How can an antibody grip a surface covered in aspartates? Their carboxylates are well solvated, and burying one is costly unless a hydrogen bond donor or a positive charge replaces the lost water. This site, on a flavin reductase from Actinomycetota, mixed such acids with arginines, a tryptophan and accessible backbone.

The target sequence was: MFVVTTRAGAERSGCLVGFTSQISIDPPRFLVGLSEKNHTYQVAREAERLVVHVLGRRDLELARLFGEETGDEIDKFDRCAWHDGPDGLPVLDDAPGWFGGRILERLPLGDHVAFLIEPDIGHMDADPPSLVTFGAVRHLEAGHEA

The starting antibody Fv was: VH: QVQLQESGPGLVKPSETLSLTCTVSGFSVTESNLHWVRQAPGKGLEWLGVIYPDGKTRYNTPFTSRLTISVDTSKNQFSLKLSSVTAADTAVYYCARWAGQGLLHWGQGTLVTVSS VL: EIVLTQSPDFQSVTPKEKVTITCRASQSISDSLHWYQQKPDQSPKLLIKHASTLLSGIPSRFSGSGSGTDFTLTINSLEAEDAATYYCQQQYGMLWTFGQGTKLEIK

A model of the two together, with the target as the first chain:
Amino acid sequence: MFVVTTRAGAERSGCLVGFTSQISIDPPRFLVGLSEKNHTYQVAREAERLVVHVLGRRDLELARLFGEETGDEIDKFDRCAWHDGPDGLPVLDDAPGWFGGRILERLPLGDHVAFLIEPDIGHMDADPPSLVTFGAVRHLEAGHEA
Amino acid sequence: QVQLQESGPGLVKPSETLSLTCTVSGFSVTESNLHWVRQAPGKGLEWLGVIYPDGKTRYNTPFTSRLTISVDTSKNQFSLKLSSVTAADTAVYYCARWAGQGLLHWGQGTLVTVSS
Amino acid sequence: EIVLTQSPDFQSVTPKEKVTITCRASQSISDSLHWYQQKPDQSPKLLIKHASTLLSGIPSRFSGSGSGTDFTLTINSLEAEDAATYYCQQQYGMLWTFGQGTKLEIK
């Protein structure tokens, strides 16, 4: 399970996403799908970067919070553990791994828009839960050769 | 209207446990990130820790072995226990609520003196 | 630990003056810095969030700026009621810290 966070100007948003997939190894490239109905899509449309969080099986409360359409009336960031990460993007404290990257392209695919991401920073705990994103995040966290 | 109010003993003996309660109204303790902050006399603010709606806690590094923050949902309260206190723990203790991306709502504070 | 160092520790000020308080972080924290005002015998009051966003109800004479390691709180025309101690606080890391405080007194 994945949660995406983003920022455009002073506005921050995040949501649970159904998929992200690595589509290139060198250079690393990822796709993230956001529903056009989701408020986070509206913020991401104006954003330069996204953070993709990998959630473990023990993070169900966090997934439920970011999966609910609580709308503009409830700030999800008032109800969970988070901090400002690089470039002021929200990073969820309880996520076992995350990576951040620049948005290269926005590809309308019907009711979802695919965001093409150039990863450039990340963090992963010692025992990460997702195989799809682990290799790219490990590379970024080390700050070494690809 | 949102209100927070600290209560507890104003005097605690060294080596004992300091115990404070924050009673809240205008919101449920289960819907907000809730913090404790203290201020020694004549000194600055010191963040102690937070409890989240799911019951998880995070404590400032010097307090990880001595601090417990907990919630009583039936009374709409959250509390602080600080064990093995010394005179260095003499301070005004504040409870506070995170809202709108900041510590927006604060209690009045309660002075706790650690003395024999 | 992210250390916040404020300057000055204390300043005696005259009404109508422009006052500037600085906060310097020990590492880059982007704009993850908040400013609080604490009047004598009162609880802290949030003034500015994320370096520059003024909270509703706070007088427009207050402003904030900065990003990275250097941040500034400005009071453009000081009023007597602004005599207080001002604290910066960072939310960049998982563990929060406050600056040591800057006390403003009216001459």

Residues are numbered sequentially along each chain, and those marked VH or VL belong to the antibody. Every structure described, and every gain, loss or lack of change, was estimated by computation rather than measured. Each trial modified the best design so far, called the incumbent, and was compared with it.

Trial 1 made VL S32->T in CDR-L1, where the serine lay against target D84 and hydrogen-bonded to it. The modelled interaction got much weaker, and the variant could not be placed reliably on the target. Threonine keeps the hydroxyl, so its extra methyl group may have crowded the acid or turned the donor away.

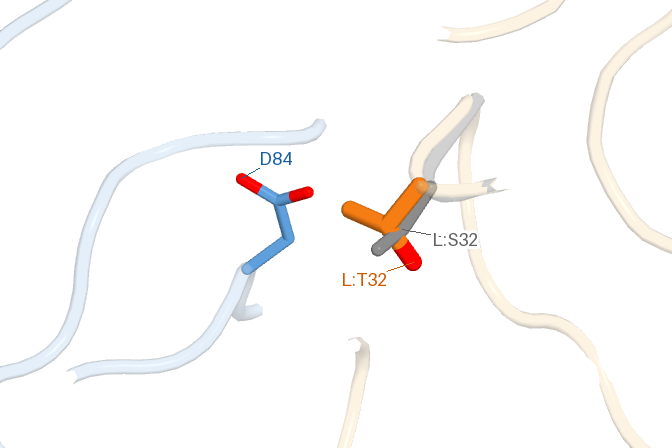
VL S32->T is overlaid on the earlier pose beside target D84, with the old side chain gray, the new one orange and the target blue. Dashes in these pictures mark polar contacts in a single prediction; some don't hold up in repeat predictions, and the text doesn't count them.

Trial 2 tested VL H50->W in CDR-L2. The histidine rested on target R12 and shared another hydrogen bond with target D84. This mutation was predicted to be severely damaging. No dependable geometry emerged, but an indole was plausibly too large for the polar space that the imidazole had occupied.

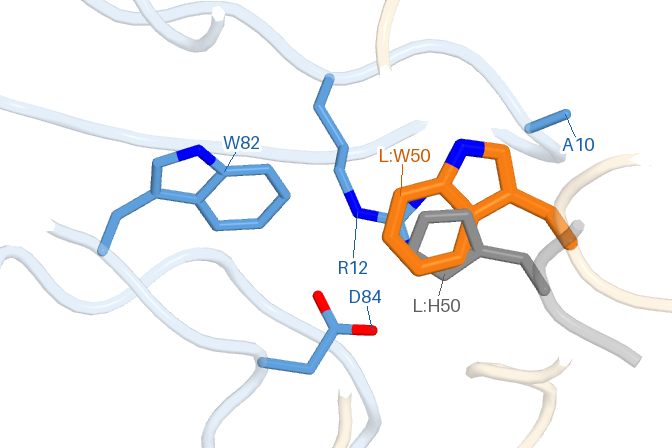
VL H50->W is shown with target A10, R12, W82 and D84.

Trial 3 combined VH N33->L in CDR-H1 with VH Y52->R in CDR-H2. The asparagine touched target R79 and hydrogen-bonded to the backbone of target C80, while its own backbone paired with that of target D78. The tyrosine covered target C80 and A81. Together the mutations were computed to be highly unfavorable, leaving the binding mode uncertain. Leucine cannot form side-chain hydrogen bonds and arginine lacks an aromatic ring, so either could have been responsible.

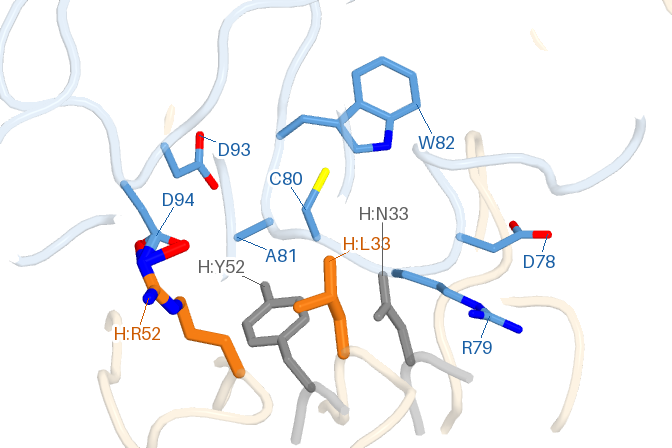
VH N33->L and VH Y52->R appear with target D78 through W82, D93 and D94.

In trial 4, VH S32->R, at a CDR-H1 serine that only grazed target D78, accompanied VL H50->W, at the histidine contacting target R12 and D84. The pair was predicted to be very harmful and gave no trustworthy complex. Because the tryptophan had been damaging alone, this revealed little about the arginine.

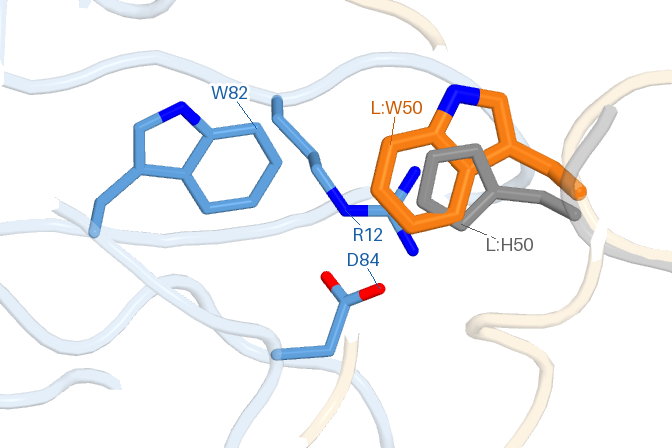
VL H50->W is superimposed on the earlier pose near target R12, W82 and D84.

Trial 5 introduced VL Y92->E in CDR-L3, replacing a ring that lay on target G85. The modelled interaction became far weaker, and the new contacts could not be assigned. Glycine leaves backbone open for a flat ring to cover, and glutamate probably gave up that packing while bringing negative charge to an acidic region.

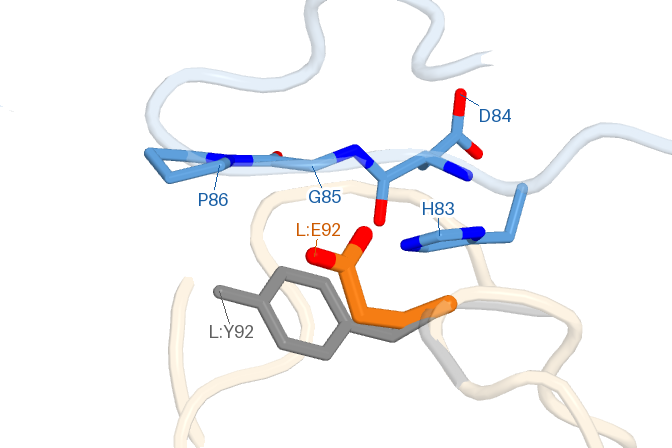
VL Y92->E is overlaid on the earlier pose alongside target H83, D84, G85 and P86.

Trial 6 changed the neighboring residue, VL Q91->K. The glutamine leaned on target W82 and made a backbone-to-backbone hydrogen bond with target D84. The mutation was predicted to be advantageous, and the variant became the incumbent. Lysine kept both contacts and added a hydrogen bond to the backbone of target W82. Its methylene chain apparently preserved the packing while its ammonium group reached a carbonyl.

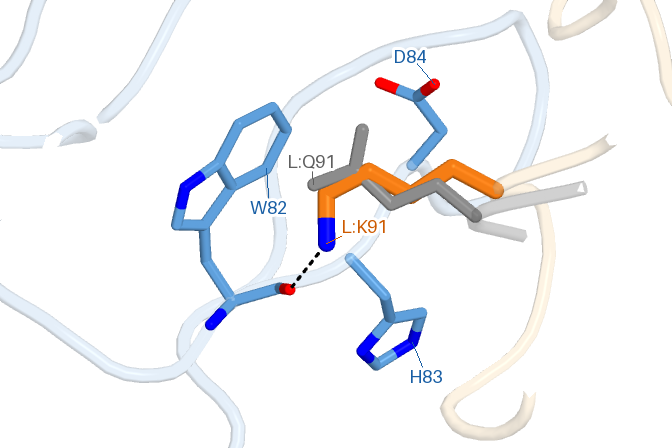
VL Q91->K is shown beside target W82, H83 and D84.

Trial 7 examined VL M94->R in CDR-L3, where methionine nestled against target H83 and D93. The change was predicted to be tolerated, with no clear gain, and was not kept. Arginine only brushed target H83, D93 and A146. It formed no salt bridge, illustrating that a nearby acid does not guarantee a partner for a cation.

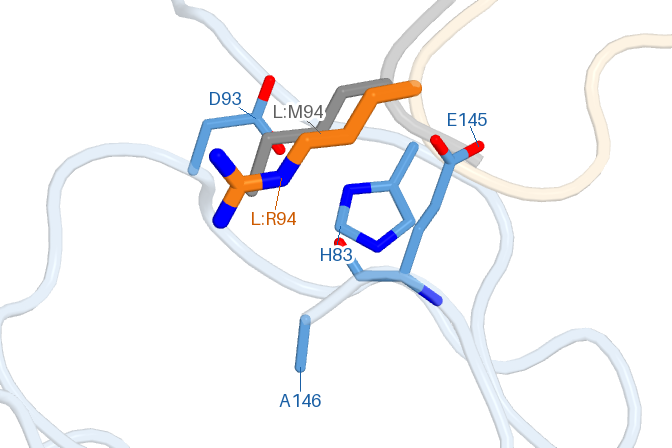
VL M94->R appears with target H83, D93, E145 and A146.

Trial 8 made VL H34->R in CDR-L1, at a histidine that scarcely reached target D84. The modelled interaction got stronger, and the arginine joined VL K91 in the incumbent. It formed a salt bridge with target D84, suggesting that greater length had brought a positive charge within range. Elsewhere, VH Q101 gained hydrogen bonds to target D75 and D78 and contact with target W82, which may also have contributed.

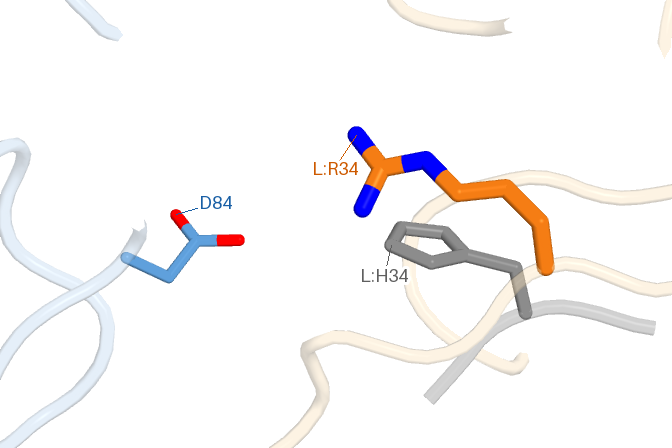
VL H34->R is shown with target D84.

Trial 9 paired VH W98->Y in CDR-H3 with VL G93->A in CDR-L3. In the incumbent, the tryptophan pressed against target D78 and hydrogen-bonded to it, while the glycine skimmed target H83 and D84. This combination was computed to be strongly unfavorable, with no reliable placement. Tyrosine might have mispositioned the donor, or alanine might have strained a loop that needed glycine; the effects could not be separated.

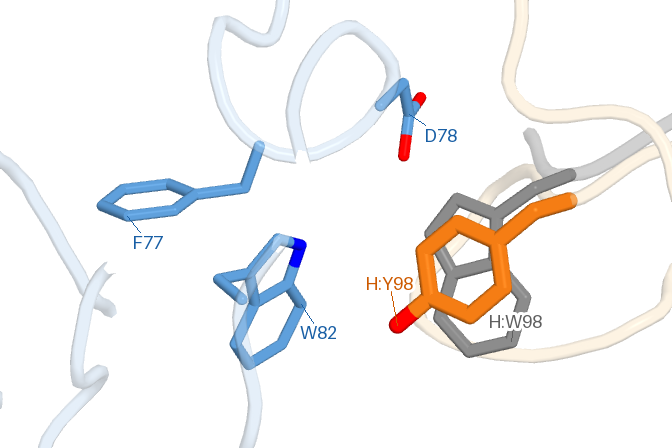
VH W98->Y is drawn near target F77, D78 and W82.

Trial 10 repeated VL M94->R, now with VL R34 present and the methionine still against target H83 and D93. It was predicted to be harmless but no real improvement, so methionine stayed. This time arginine retained both contacts and hydrogen-bonded to the backbone of target D93. VH N33 gained a hydrogen bond to the backbone of target D78, while VH Q101 lost its bond to target D75, changes that may have offset one another.

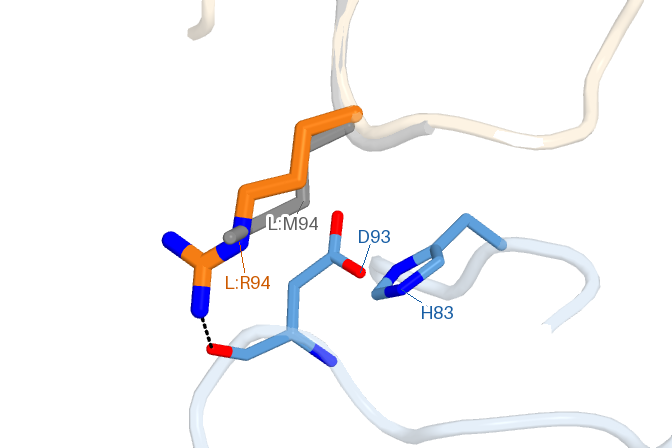
VL M94->R is drawn beside target H83 and D93.

Trial 11 brought together VH W98->G and VL K91->R. The tryptophan supplied packing and a hydrogen bond at target D78, and the lysine engaged target W82 and the backbone of target D84. The modelled interaction weakened sharply, and no credible arrangement was found. Removing the entire indole probably left a cavity, although the broader head of arginine might also have fitted poorly.

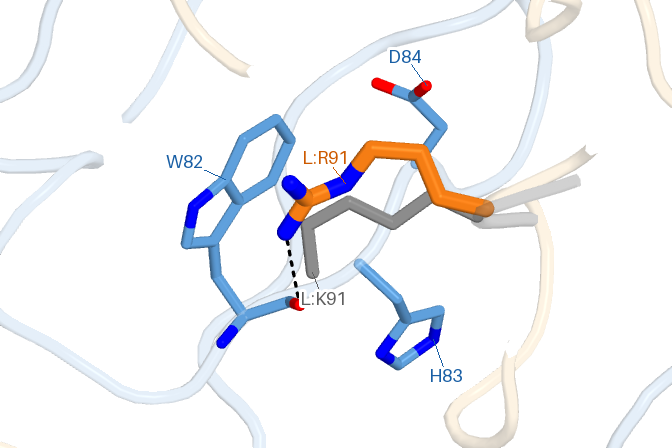
VL K91->R appears with target W82, H83 and D84.

Trial 12 altered that same partner of target D78 alone, through VH W98->R. The mutation was predicted to be highly damaging. Without a dependable structure the cause remained uncertain, but an opposite charge seemed unable to substitute for a rigid aromatic surface here.

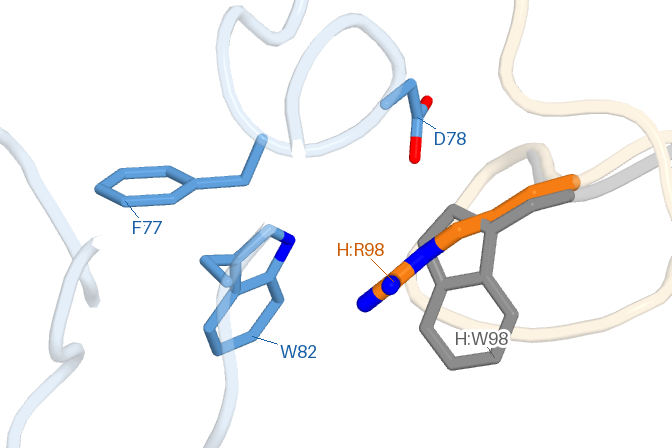
VH W98->R is shown near target F77, D78 and W82.

Trial 13 tested VH S32->K, at the serine in marginal contact with target D78. It was computed to be very unfavorable, and the complex was poorly defined. The slight original contact did not explain so large a loss. Perhaps this position lacked room for a long side chain, which would also be consistent with trial 4.

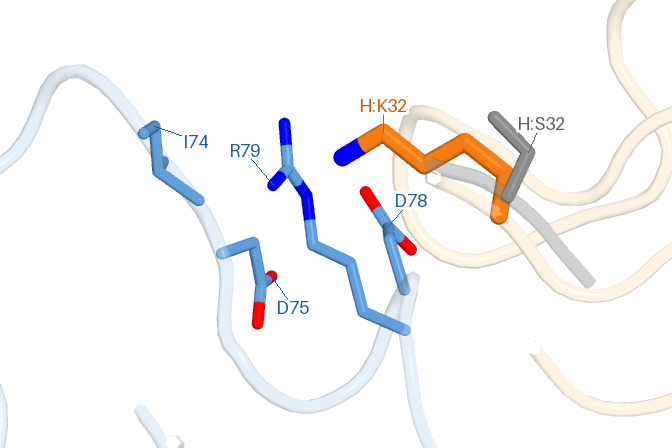
VH S32->K is overlaid on the earlier pose among target I74, D75, D78 and R79.

Trial 14 made two CDR-H3 mutations, VH W98->F and VH Q101->K. The tryptophan touched and hydrogen-bonded to target D78, while the glutamine hydrogen-bonded to target D75 and D78 and lay against target W82. The pair was predicted to be helpful, and both entered the incumbent. Phenylalanine contacted target D78 and W82. Lysine ran along target R12, F77 and W82, kept a backbone hydrogen bond to target D78 and formed a salt bridge with target D75. Meanwhile VL H50 regained a hydrogen bond to target D84, and VH R58 lost salt bridges to target D93 and D94. The new packing and charge pairing plausibly outweighed those losses, though neither mutation was tested alone.

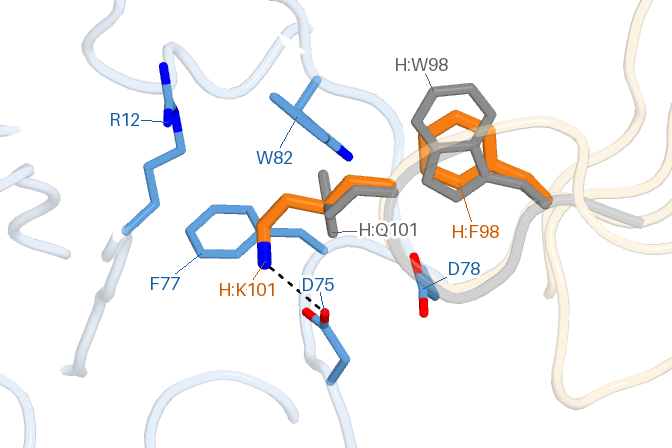
VH W98->F and VH Q101->K appear with target R12, D75, F77, D78 and W82.

Trial 15 combined VH K101->Q with VL M94->R, replacing the lysine paired with target D75 and the methionine resting on target H83 and D93. The modelled interaction got much weaker, and no contacts could be trusted. Since VL M94->R had twice been tolerated, losing the lysine was the likelier cause. Glutamine had served alongside VH W98, however, so its cost may have depended on having VH F98 nearby.

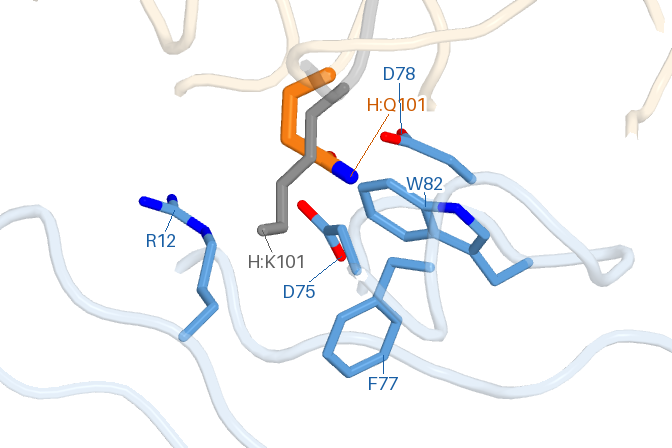
VH K101->Q is superimposed on the earlier pose near target R12, D75, F77, D78 and W82.

The best design was that of trial 14, carrying VL Q91->K, VL H34->R, VH W98->F and VH Q101->K. Its modelled interaction was far stronger than that of the start, and its interface was predicted with moderate confidence.

Its sequence was: VH: QVQLQESGPGLVKPSETLSLTCTVSGFSVTESNLHWVRQAPGKGLEWLGVIYPDGKTRYNTPFTSRLTISVDTSKNQFSLKLSSVTAADTAVYYCARFAGKGLLHWGQGTLVTVSS VL: EIVLTQSPDFQSVTPKEKVTITCRASQSISDSLRWYQQKPDQSPKLLIKHASTLLSGIPSRFSGSGSGTDFTLTINSLEAEDAATYYCQQKYGMLWTFGQGTKLEIK

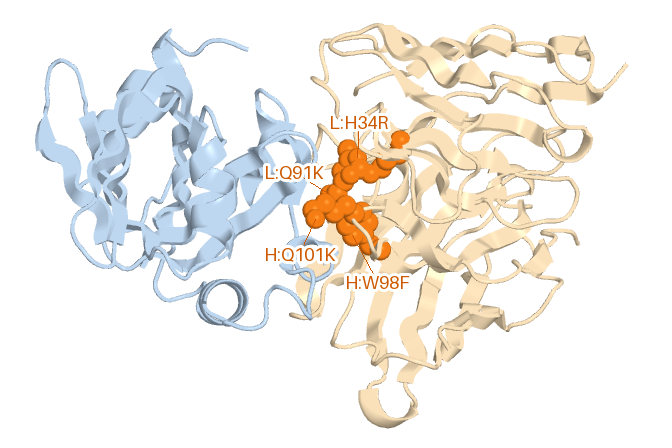
The whole complex shows the target in pale blue and the antibody in pale orange, with side chains that differ from the start as orange spheres.

Overall, the predictions favored positive side chains that reached specific partners: VL R34 at target D84, VL K91 at the backbone of target W82, and VH K101 at target D75. They favored compact hydrogen-bonding residues, VL S32 and VL H50, around target D84, and aromatic packing from VL Y92 on target G85 and VH F98 against target D78 and W82. VH N33 and VH Y52, changed only as a pair, held the stretch from target D78 to A81, while VL position 94 accepted methionine or arginine when varied alone. The predictions argued against extra bulk at VL 32 or VL 50, an acid at VL 92, and long cations at VH 32 or VH 98. Even on this acidic surface, positive charge was expected to help only where the whole side chain fitted.